User: The target is an ATP synthase A/B type C-terminal domain-containing protein from Tetrapoda.

Target sequence: MKSTIEEDMTRNDHANVSNQLYACYAIGKDAQAMKAVVGDEALTSDDLLYLEFLQKFERNFIAQSPCENRTVYETLNIDWQLLQIFSKEMLKRIPQSTLSKFYPQDSAKH

Starting binder sequence: PRPPLSFDQFLMAQFKYLEVMAARLGISPTEYADRYPYDPDEVFRLYERYQRGELSEADRARVRRIFGMTPEEFFALMHDYAEEAAAELRRAYQ

The predicted pose of the binder on its target:
Amino acid sequence: MKSTIEEDMTRNDHANVSNQLYACYAIGKDAQAMKAVVGDEALTSDDLLYLEFLQKFERNFIAQSPCENRTVYETLNIDWQLLQIFSKEMLKRIPQSTLSKFYPQDSAKH
Amino acid sequence: PRPPLSFDQFLMAQFKYLEVMAARLGISPTEYADRYPYDPDEVFRLYERYQRGELSEADRARVRRIFGMTPEEFFALMHDYAEEAAAELRRAYQ
């Protein structure tokens, strides 16, 4: 059951998330190529985050059954879970207003 | 006709497109993305309209402007890339 306002069906987070995922994937592929050529010692801690994202995104992609069709809301939830690997400051393609609404809160750092 | 691609399947096909195009130009994926920016969400919405038979002439021109292909060519490529990406990644993660 949706707990959000119905105008969220056009959802600006969908567009922002798509753009952010595209950027993260490209950076991850750059890091992967660097690792293959020069080894792990050339990688920064940020590079390692992008590689972790890349692996998780790819594993999630292939884990779908051949006939499975995820809903848009289910896909976006998974995408936000993947993006929380990155700090909010690293998510440069997502406006602060969208981050405030949709970024999984780590408020339970209990 | 192949089943419609989900949002994340279509996005993965776009990632494959990015890799292929970057390789053809001899540049990195991030450099390609910076040189030839487009909105992946806009393109997925064009795909959704295409699947419904609702792609306007302006939409068709938009696809040609971004990708240099007809919508029929580009979206068929997206289906191919989604299948290729899945096969490649399944082998890599075995």
């Amino acid at each position: 059951m949706k707990s959000t306002i119905e105008e969220d069906m056009t959802r600006n987070d969908h567009a922002n998330v798509s753009n952010q995922l595209y950027a993260c994937y490209a950076i991850g592929k750059d890091a992967q190529a660097m690792k293959a050529v020069v080894g792990d010692e050339a990688l920064t801690s940020d590079d390692l985050l992008y590689l972790e994202f890349l692996q998780k995104f790819e594993r999630n992609f292939i884990a779908q059954s051949p006939c499975e069709n995820r809903t848009v809301y289910e896909t976006l939830n998974i995408d936000w879970q993947l993006l929380q690997i990155f700090s909010k400051e690293m998510l440069k393609r997502i406006p602060q207003s969208t981050l405030s609404k949709f970024y999984p809160q780590d408020s339970a750092k209990h | 006709p192949r089943p419609p691609l989900s949002f994340d399947q279509f996005l993965m096909a776009q990632f494959k497109y990015l890799e292929v195009m970057a390789a053809r130009l001899g540049i990195s994926p991030t450099e390609y993305a910076d040189r030839y920016p487009y909105d992946p969400d806009e393109v997925f919405r064009l795909y959704e309209r295409y699947q419904r038979g609702e792609l306007s002439e302006a939409d068709r021109a938009r696809v040609r402007r971004i990708f240099g292909m007809t919508p029929e060519e580009f979206f068929a490529l997206m289906h191919d890339y989604a299948e290729e990406a899945a096969a490649e990644l399944r082998r890599a993660y075995q």

Model: Every structure and every effect on binding discussed here is a computer prediction, not a measurement.

User: What do the binder mutations F7N and A85Y do in the first round?

Model: Predicted binding is about the same, so the starting design remains the current lead. In the binder's first helix, F7 lies against target H14, S18 and T75, whereas the smaller, polar N7 only grazes S18. In helix 5, A85 hardly reaches target F61, while Y85 hydrogen-bonds to target Y25. Either the loss and gain cancel or neither matters much.

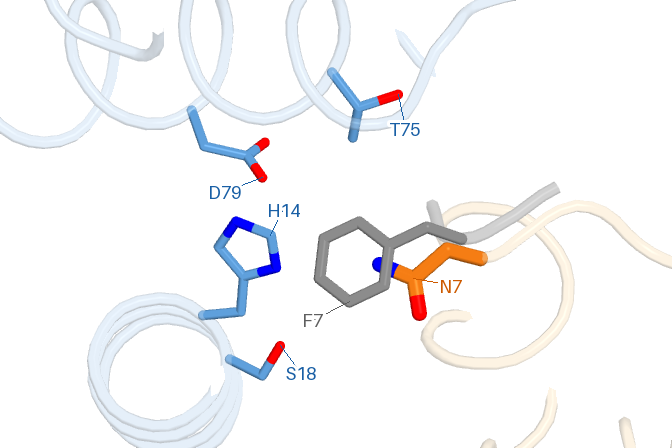
Binder F7N is shown near target H14, S18, T75 and D79, with the old side chain gray, the new one orange and target residues blue. These views use one predicted model apiece and draw its polar contacts as dashes; the text counts only contacts that most of the models share.

User: What about Y38F?

Model: The modelled interface is essentially unchanged, and Y38 stays. Either ring at this binder loop position rests against target Y22, which suggests that the hydroxyl adds little.

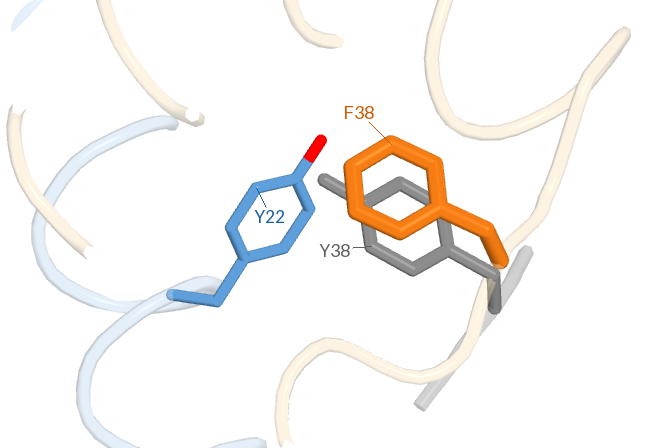
Binder Y38F is shown beside target Y22.

User: How does A85Q fare?

Model: It performs on a par with the current lead in silico and is not kept. The longer, polar side chain trades a faint contact with target F61 for an equally faint one with target Y25.

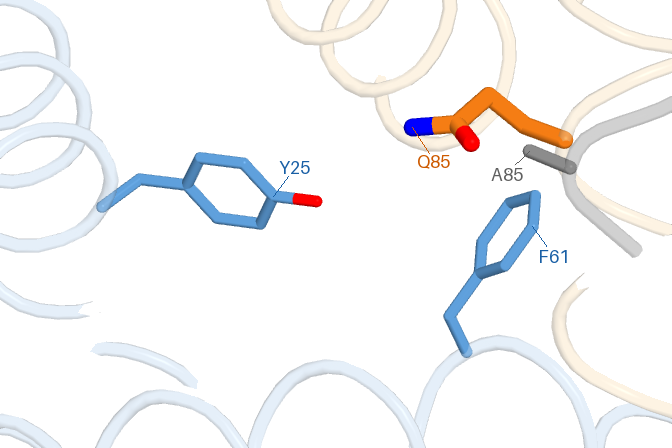
Binder A85Q is shown with target Y25 and F61.

User: And D41H, in helix 3?

Model: No real change in affinity is expected, so D41 remains. The aspartate hydrogen-bonds to target H14 and touches target A15. Histidine keeps a bond to H14 and leans against it instead of A15, so the bond apparently does not need a negative charge.

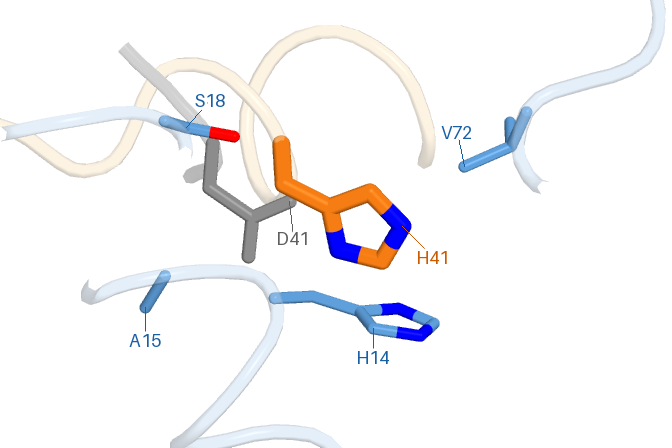
Binder D41H is shown among target H14, A15, S18 and V72.

User: What happens with D8Y and L89K together?

Model: Predicted binding is weaker, and both are dropped. D8, in helix 1, forms a salt bridge with target R70 and a hydrogen bond with target Q64. Tyrosine gives these up, although it spreads over target F57, N60 and F61 and bonds to the F57 backbone. In helix 5, K89 keeps leucine's contacts with target E58, F61 and I62 and pairs with E58, but brings a positive charge close to target K29. The lost polar anchor or the charge repulsion could be responsible.

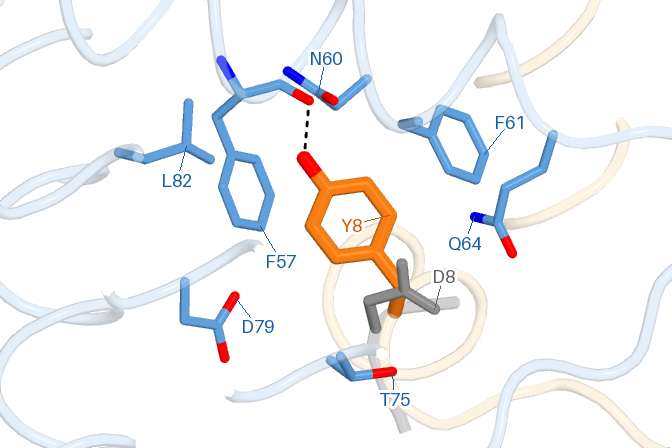
Binder D8Y is shown with target F57, N60, F61, Q64, T75 and nearby residues.

User: What does Q14R do?

Model: Predicted binding holds level, and the current lead stands. Glutamine and arginine at this helix 1 position both merely brush target Y22, so the added charge has no evident partner on the target.

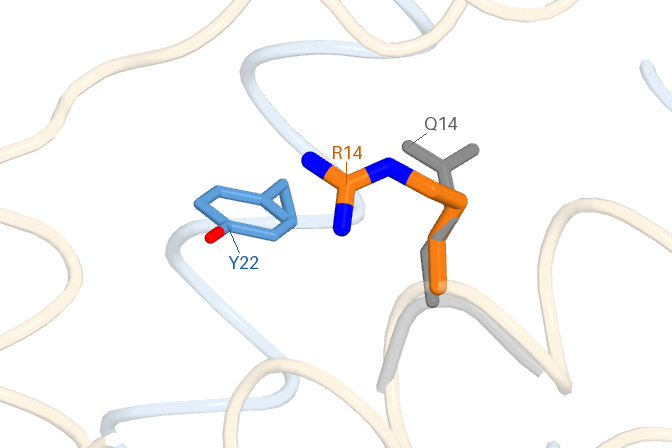
Binder Q14R is shown near target Y22.

User: How about Q9W with Y93F?

Model: The pair underperforms in silico and is set aside. In helix 1, W9 keeps glutamine's contact with target F61 and extends to target Q64, S65 and P66. Near the end of helix 5, however, removing the Y93 hydroxyl ends a hydrogen bond to target E58, and the ring loses contact with target Q55 and E58. Binder A86 and L89 also lose F61. A loosened helix 5 may explain the result, though either mutation could contribute.

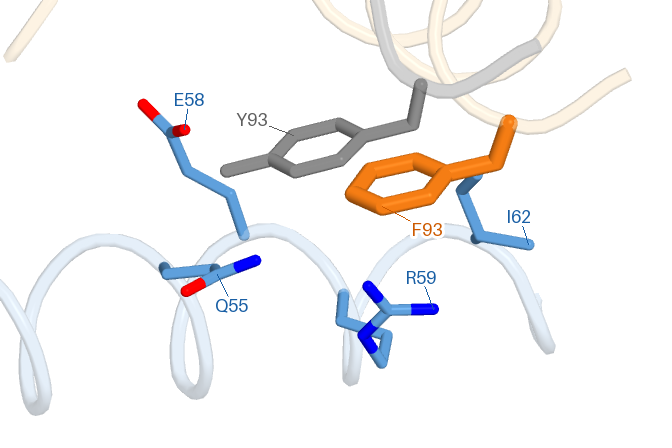
Binder Y93F is shown with target Q55, E58, R59 and I62.

User: What comes of Q9E and R45E?

Model: The design is predicted to bind about as tightly as before, so neither is kept. E9 touches target F61 just as glutamine does. In helix 3, R45 only skims target R11 and H14, while E45 forms a salt bridge with R11. The charges now match, but there is no net benefit, perhaps because exposed salt bridges compete with water.

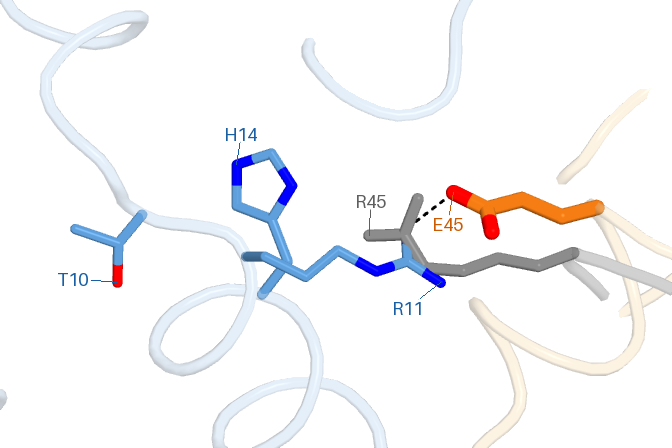
Binder R45E is shown with target T10, R11 and H14.

User: And P40L combined with L89V?

Model: The modelled interface deteriorates, leaving the current lead in place. In helix 3, P40 touches target N19 and Y22, but leucine retains only Y22. The shorter V89 still meets target E58, F61 and I62. Elsewhere, binder D8 loses its salt bridge with target R70 and binder Y38 loses target Y22. These scattered losses may matter, but cannot be assigned to one mutation.

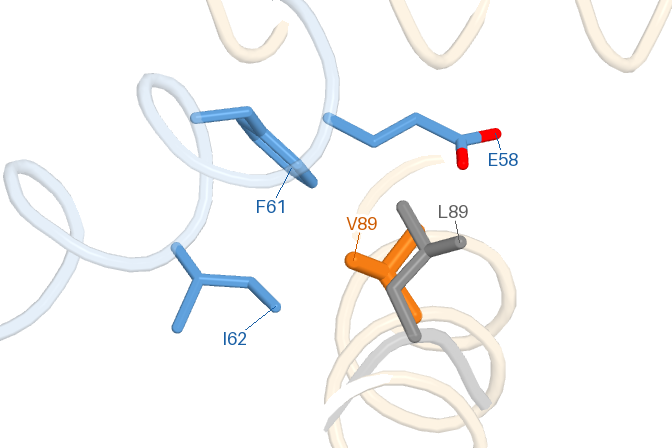
Binder L89V is shown with target E58, F61 and I62.

User: What is the effect of P29Q?

Model: Predicted binding is stronger, and this design becomes the current lead. In helix 2, glutamine keeps proline's contacts with target A26 and K29 and adds a hydrogen bond from its backbone to target D30. Proline has no backbone NH to donate, so the benefit plausibly comes from freeing that group next to an acidic side chain. Binder D34 also gains a salt bridge with target R93, but that appears in earlier neutral rounds too.

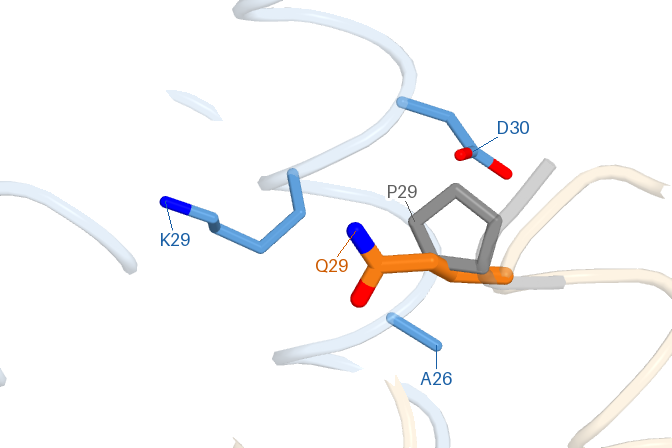
Binder P29Q is shown with target A26, K29 and D30.

User: How do Y32F and P40F fare?

Model: Together they are expected to enhance affinity, and both join the current lead. Position 32, in helix 2, only grazes target Y22 with either ring. P40 by now touches just target S18, whereas phenylalanine covers S18, N19 and Y22. That broader coverage of the target helix is the more visible explanation, although the round does not separate the two mutations.

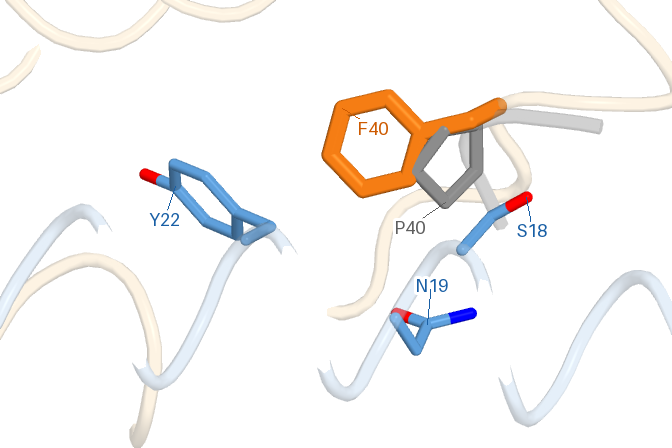
Binder P40F is shown with target S18, N19 and Y22.

User: What about F7G with M12F?

Model: This design is predicted to bind more tightly and takes over as the current lead. G7 gives up phenylalanine's contact with target H14 but forms a backbone-to-backbone hydrogen bond with target R70, while neighboring binder D8 gains hydrogen bonds to target T75. Removing the ring may let the start of helix 1 settle closer. Further along, F12 keeps methionine's contacts with target F57 and F61 and adds Y25 and E58, fitting a largely aromatic patch. Either change, or both, could account for the gain.

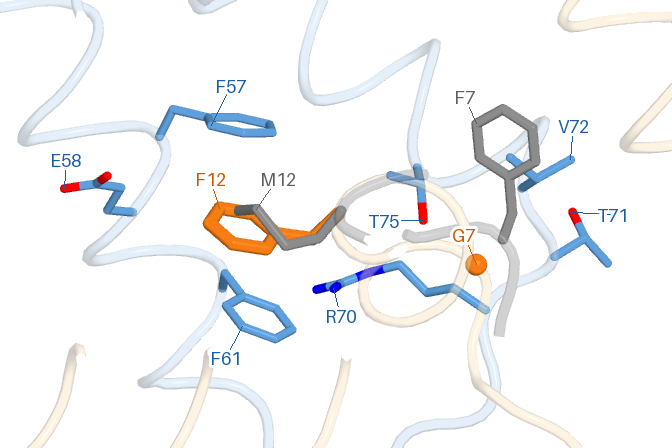
Binder M12F and F7G are shown with target F57, E58, F61, R70, T71, V72 and T75.

User: What does F12R do?

Model: Expected affinity is about the same, and F12 is retained. Arginine loses the contact with target E58 but still lies along target Y25, F57 and F61, and it hydrogen-bonds to Y25. Its long chain and flat, charged tip suit aromatic neighbors, so a ring does not seem essential here.

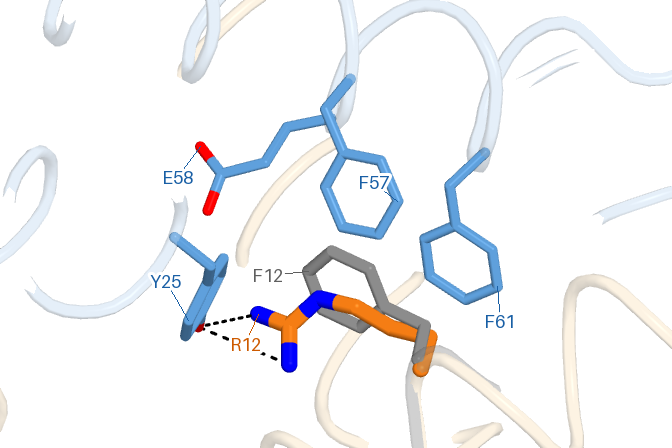
Binder F12R is shown with target Y25, F57, E58 and F61.

User: And S28A?

Model: It is expected to reduce affinity, so serine stays. S28, in the loop just before helix 2, hydrogen-bonds to target D30, while alanine has no hydroxyl and makes no lasting target contact. Binder L11 also loses target L21, but the missing bond to D30 is the most direct explanation.

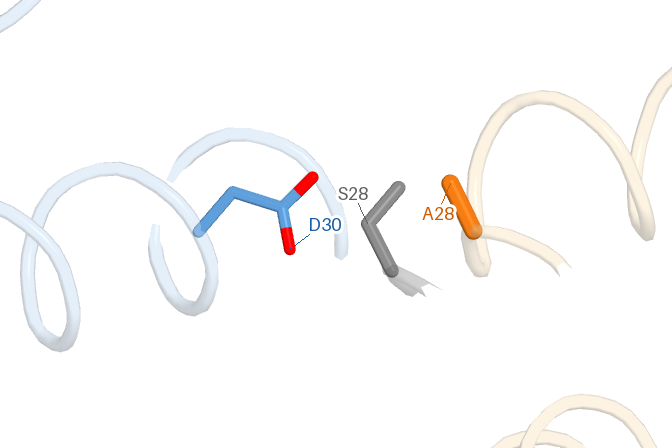
Binder S28A is shown beside target D30.

User: What happens with Q29F and R45M?

Model: The pair roughly matches the current lead in silico and is not adopted. F29 keeps glutamine's contacts, including the backbone bond to target D30, and also reaches target Y22 and Y25. That fits the idea that the backbone matters more here than the side chain. M45 removes a positive charge near target R11 but nearly loses contact with it.

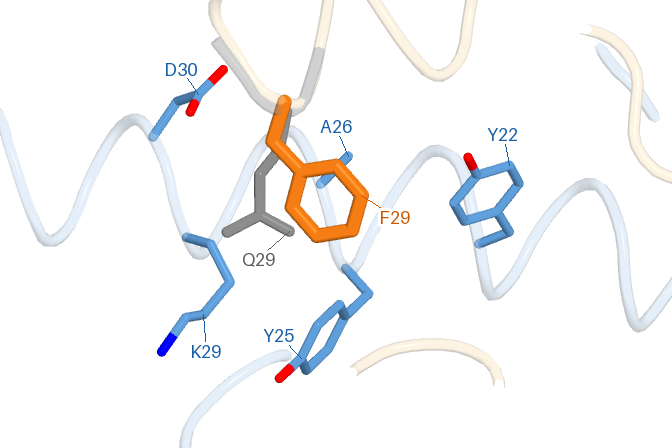
Binder Q29F is shown with target Y22, Y25, A26, K29 and D30.

User: How about L18M and F32Y?

Model: The design is predicted to bind more weakly, and neither mutation is carried forward. Methionine meets target Y22 from helix 1 as leucine does, and position 32 still only brushes Y22, so the local contacts do not explain the result. Farther away, binder G7 and D8 lose their backbone hydrogen bonds with target R70 and T75, which may reflect a shift of helix 1.

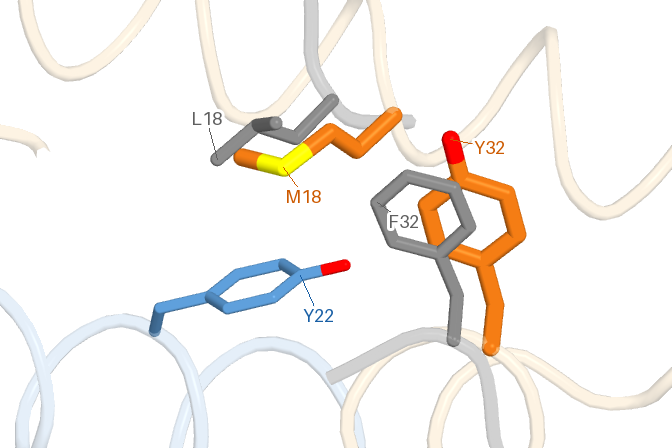
Binder L18M and F32Y are shown near target Y22.

User: What do G7F and F40P do?

Model: Predicted binding is much weaker, so the current lead is unchanged. Both mutations restore starting residues. F7 touches target V72 and T75, but the backbone bond to target R70 disappears, as do the bonds from binder D8 to T75. P40 keeps target S18 and loses N19 and Y22. Weakening two separate parts of the interface at once probably explains the large drop, though each mutation's share is unknown.

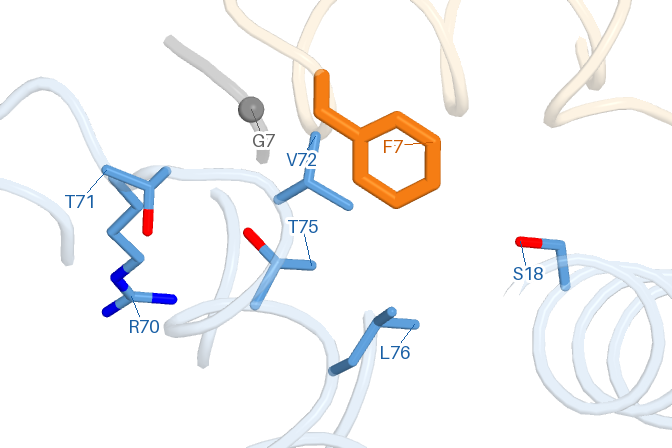
Binder G7F is shown with target S18, R70, T71, V72, T75 and L76.

User: And F40V with A86M?

Model: The modelled interface is about as good as before, and neither is kept. The smaller V40 loses target N19 and Y22 but reaches target V72 and bonds through its backbone to target S18. In helix 5, M86 adds target I62 to alanine's contact with F61. These gains may offset the ring's lost contacts.

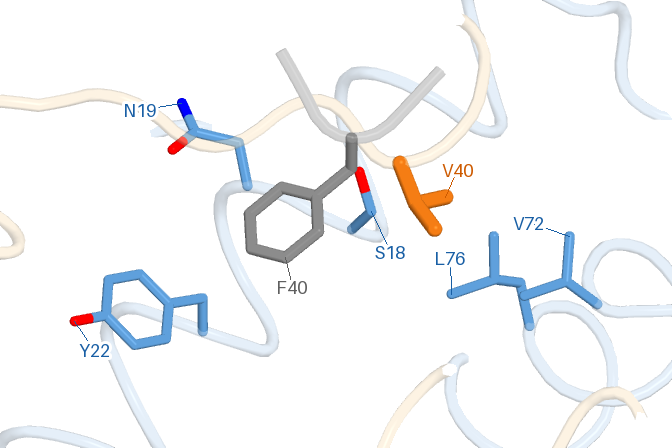
Binder F40V is shown with target S18, N19, Y22, V72 and L76.

User: Which design is best overall?

Model: It is the one carrying F7G, M12F, P29Q, Y32F and P40F. Its predicted binding is far stronger than the starting design's, and its interface is modelled with confidence.

Final binder sequence: PRPPLSGDQFLFAQFKYLEVMAARLGISQTEFADRYPYDFDEVFRLYERYQRGELSEADRARVRRIFGMTPEEFFALMHDYAEEAAAELRRAYQ

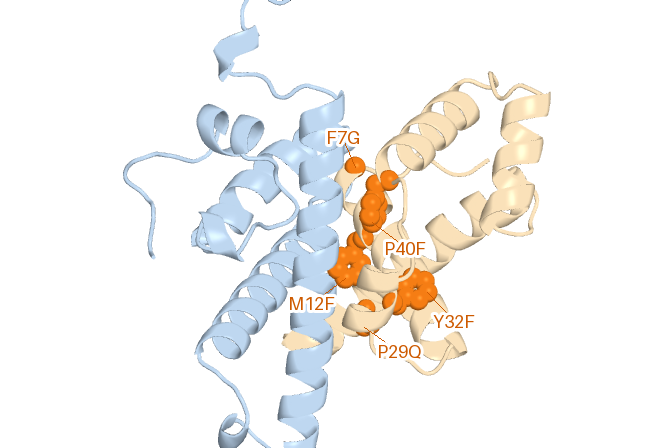
The final complex is shown with the target pale blue, the binder pale orange and the side chains that differ from the start as orange spheres.

User: What does this target want from a binder?

Model: The predictions favor broad side-chain coverage of the target's aromatic surface, with hydrogen bonds around it. Binder L11, F12, F15 and L18 cover target L21, Y22, Y25, F57 and F61, and position 12 accepts arginine as well as phenylalanine. F40 spans target S18, N19 and Y22, though valine is tolerated alongside A86M. In helix 5, the favored L89 and Y93 lie against target I62, with the tyrosine hydroxyl bonding to target E58.

The clearest single-mutation evidence concerns target D30, where the predictions favor a hydroxyl at binder position 28 and a free backbone NH at 29, next to binder T30, which also bonds to D30. Near target Q64, R70 and T75, they favor glycine at binder position 7 and aspartate at 8, though this rests on paired mutations.

They argue against alanine at 28, proline at 29 and, most strongly, phenylalanine at 7 combined with proline at 40. Replacing D8, L89 or Y93, or pairing L18M with F32Y, also looks unfavorable, although none of those changes appears alone. The substitutions tried at binder positions 14, 38, 41, 45 and 85 bring no predicted benefit, even when they add a hydrogen bond or salt bridge.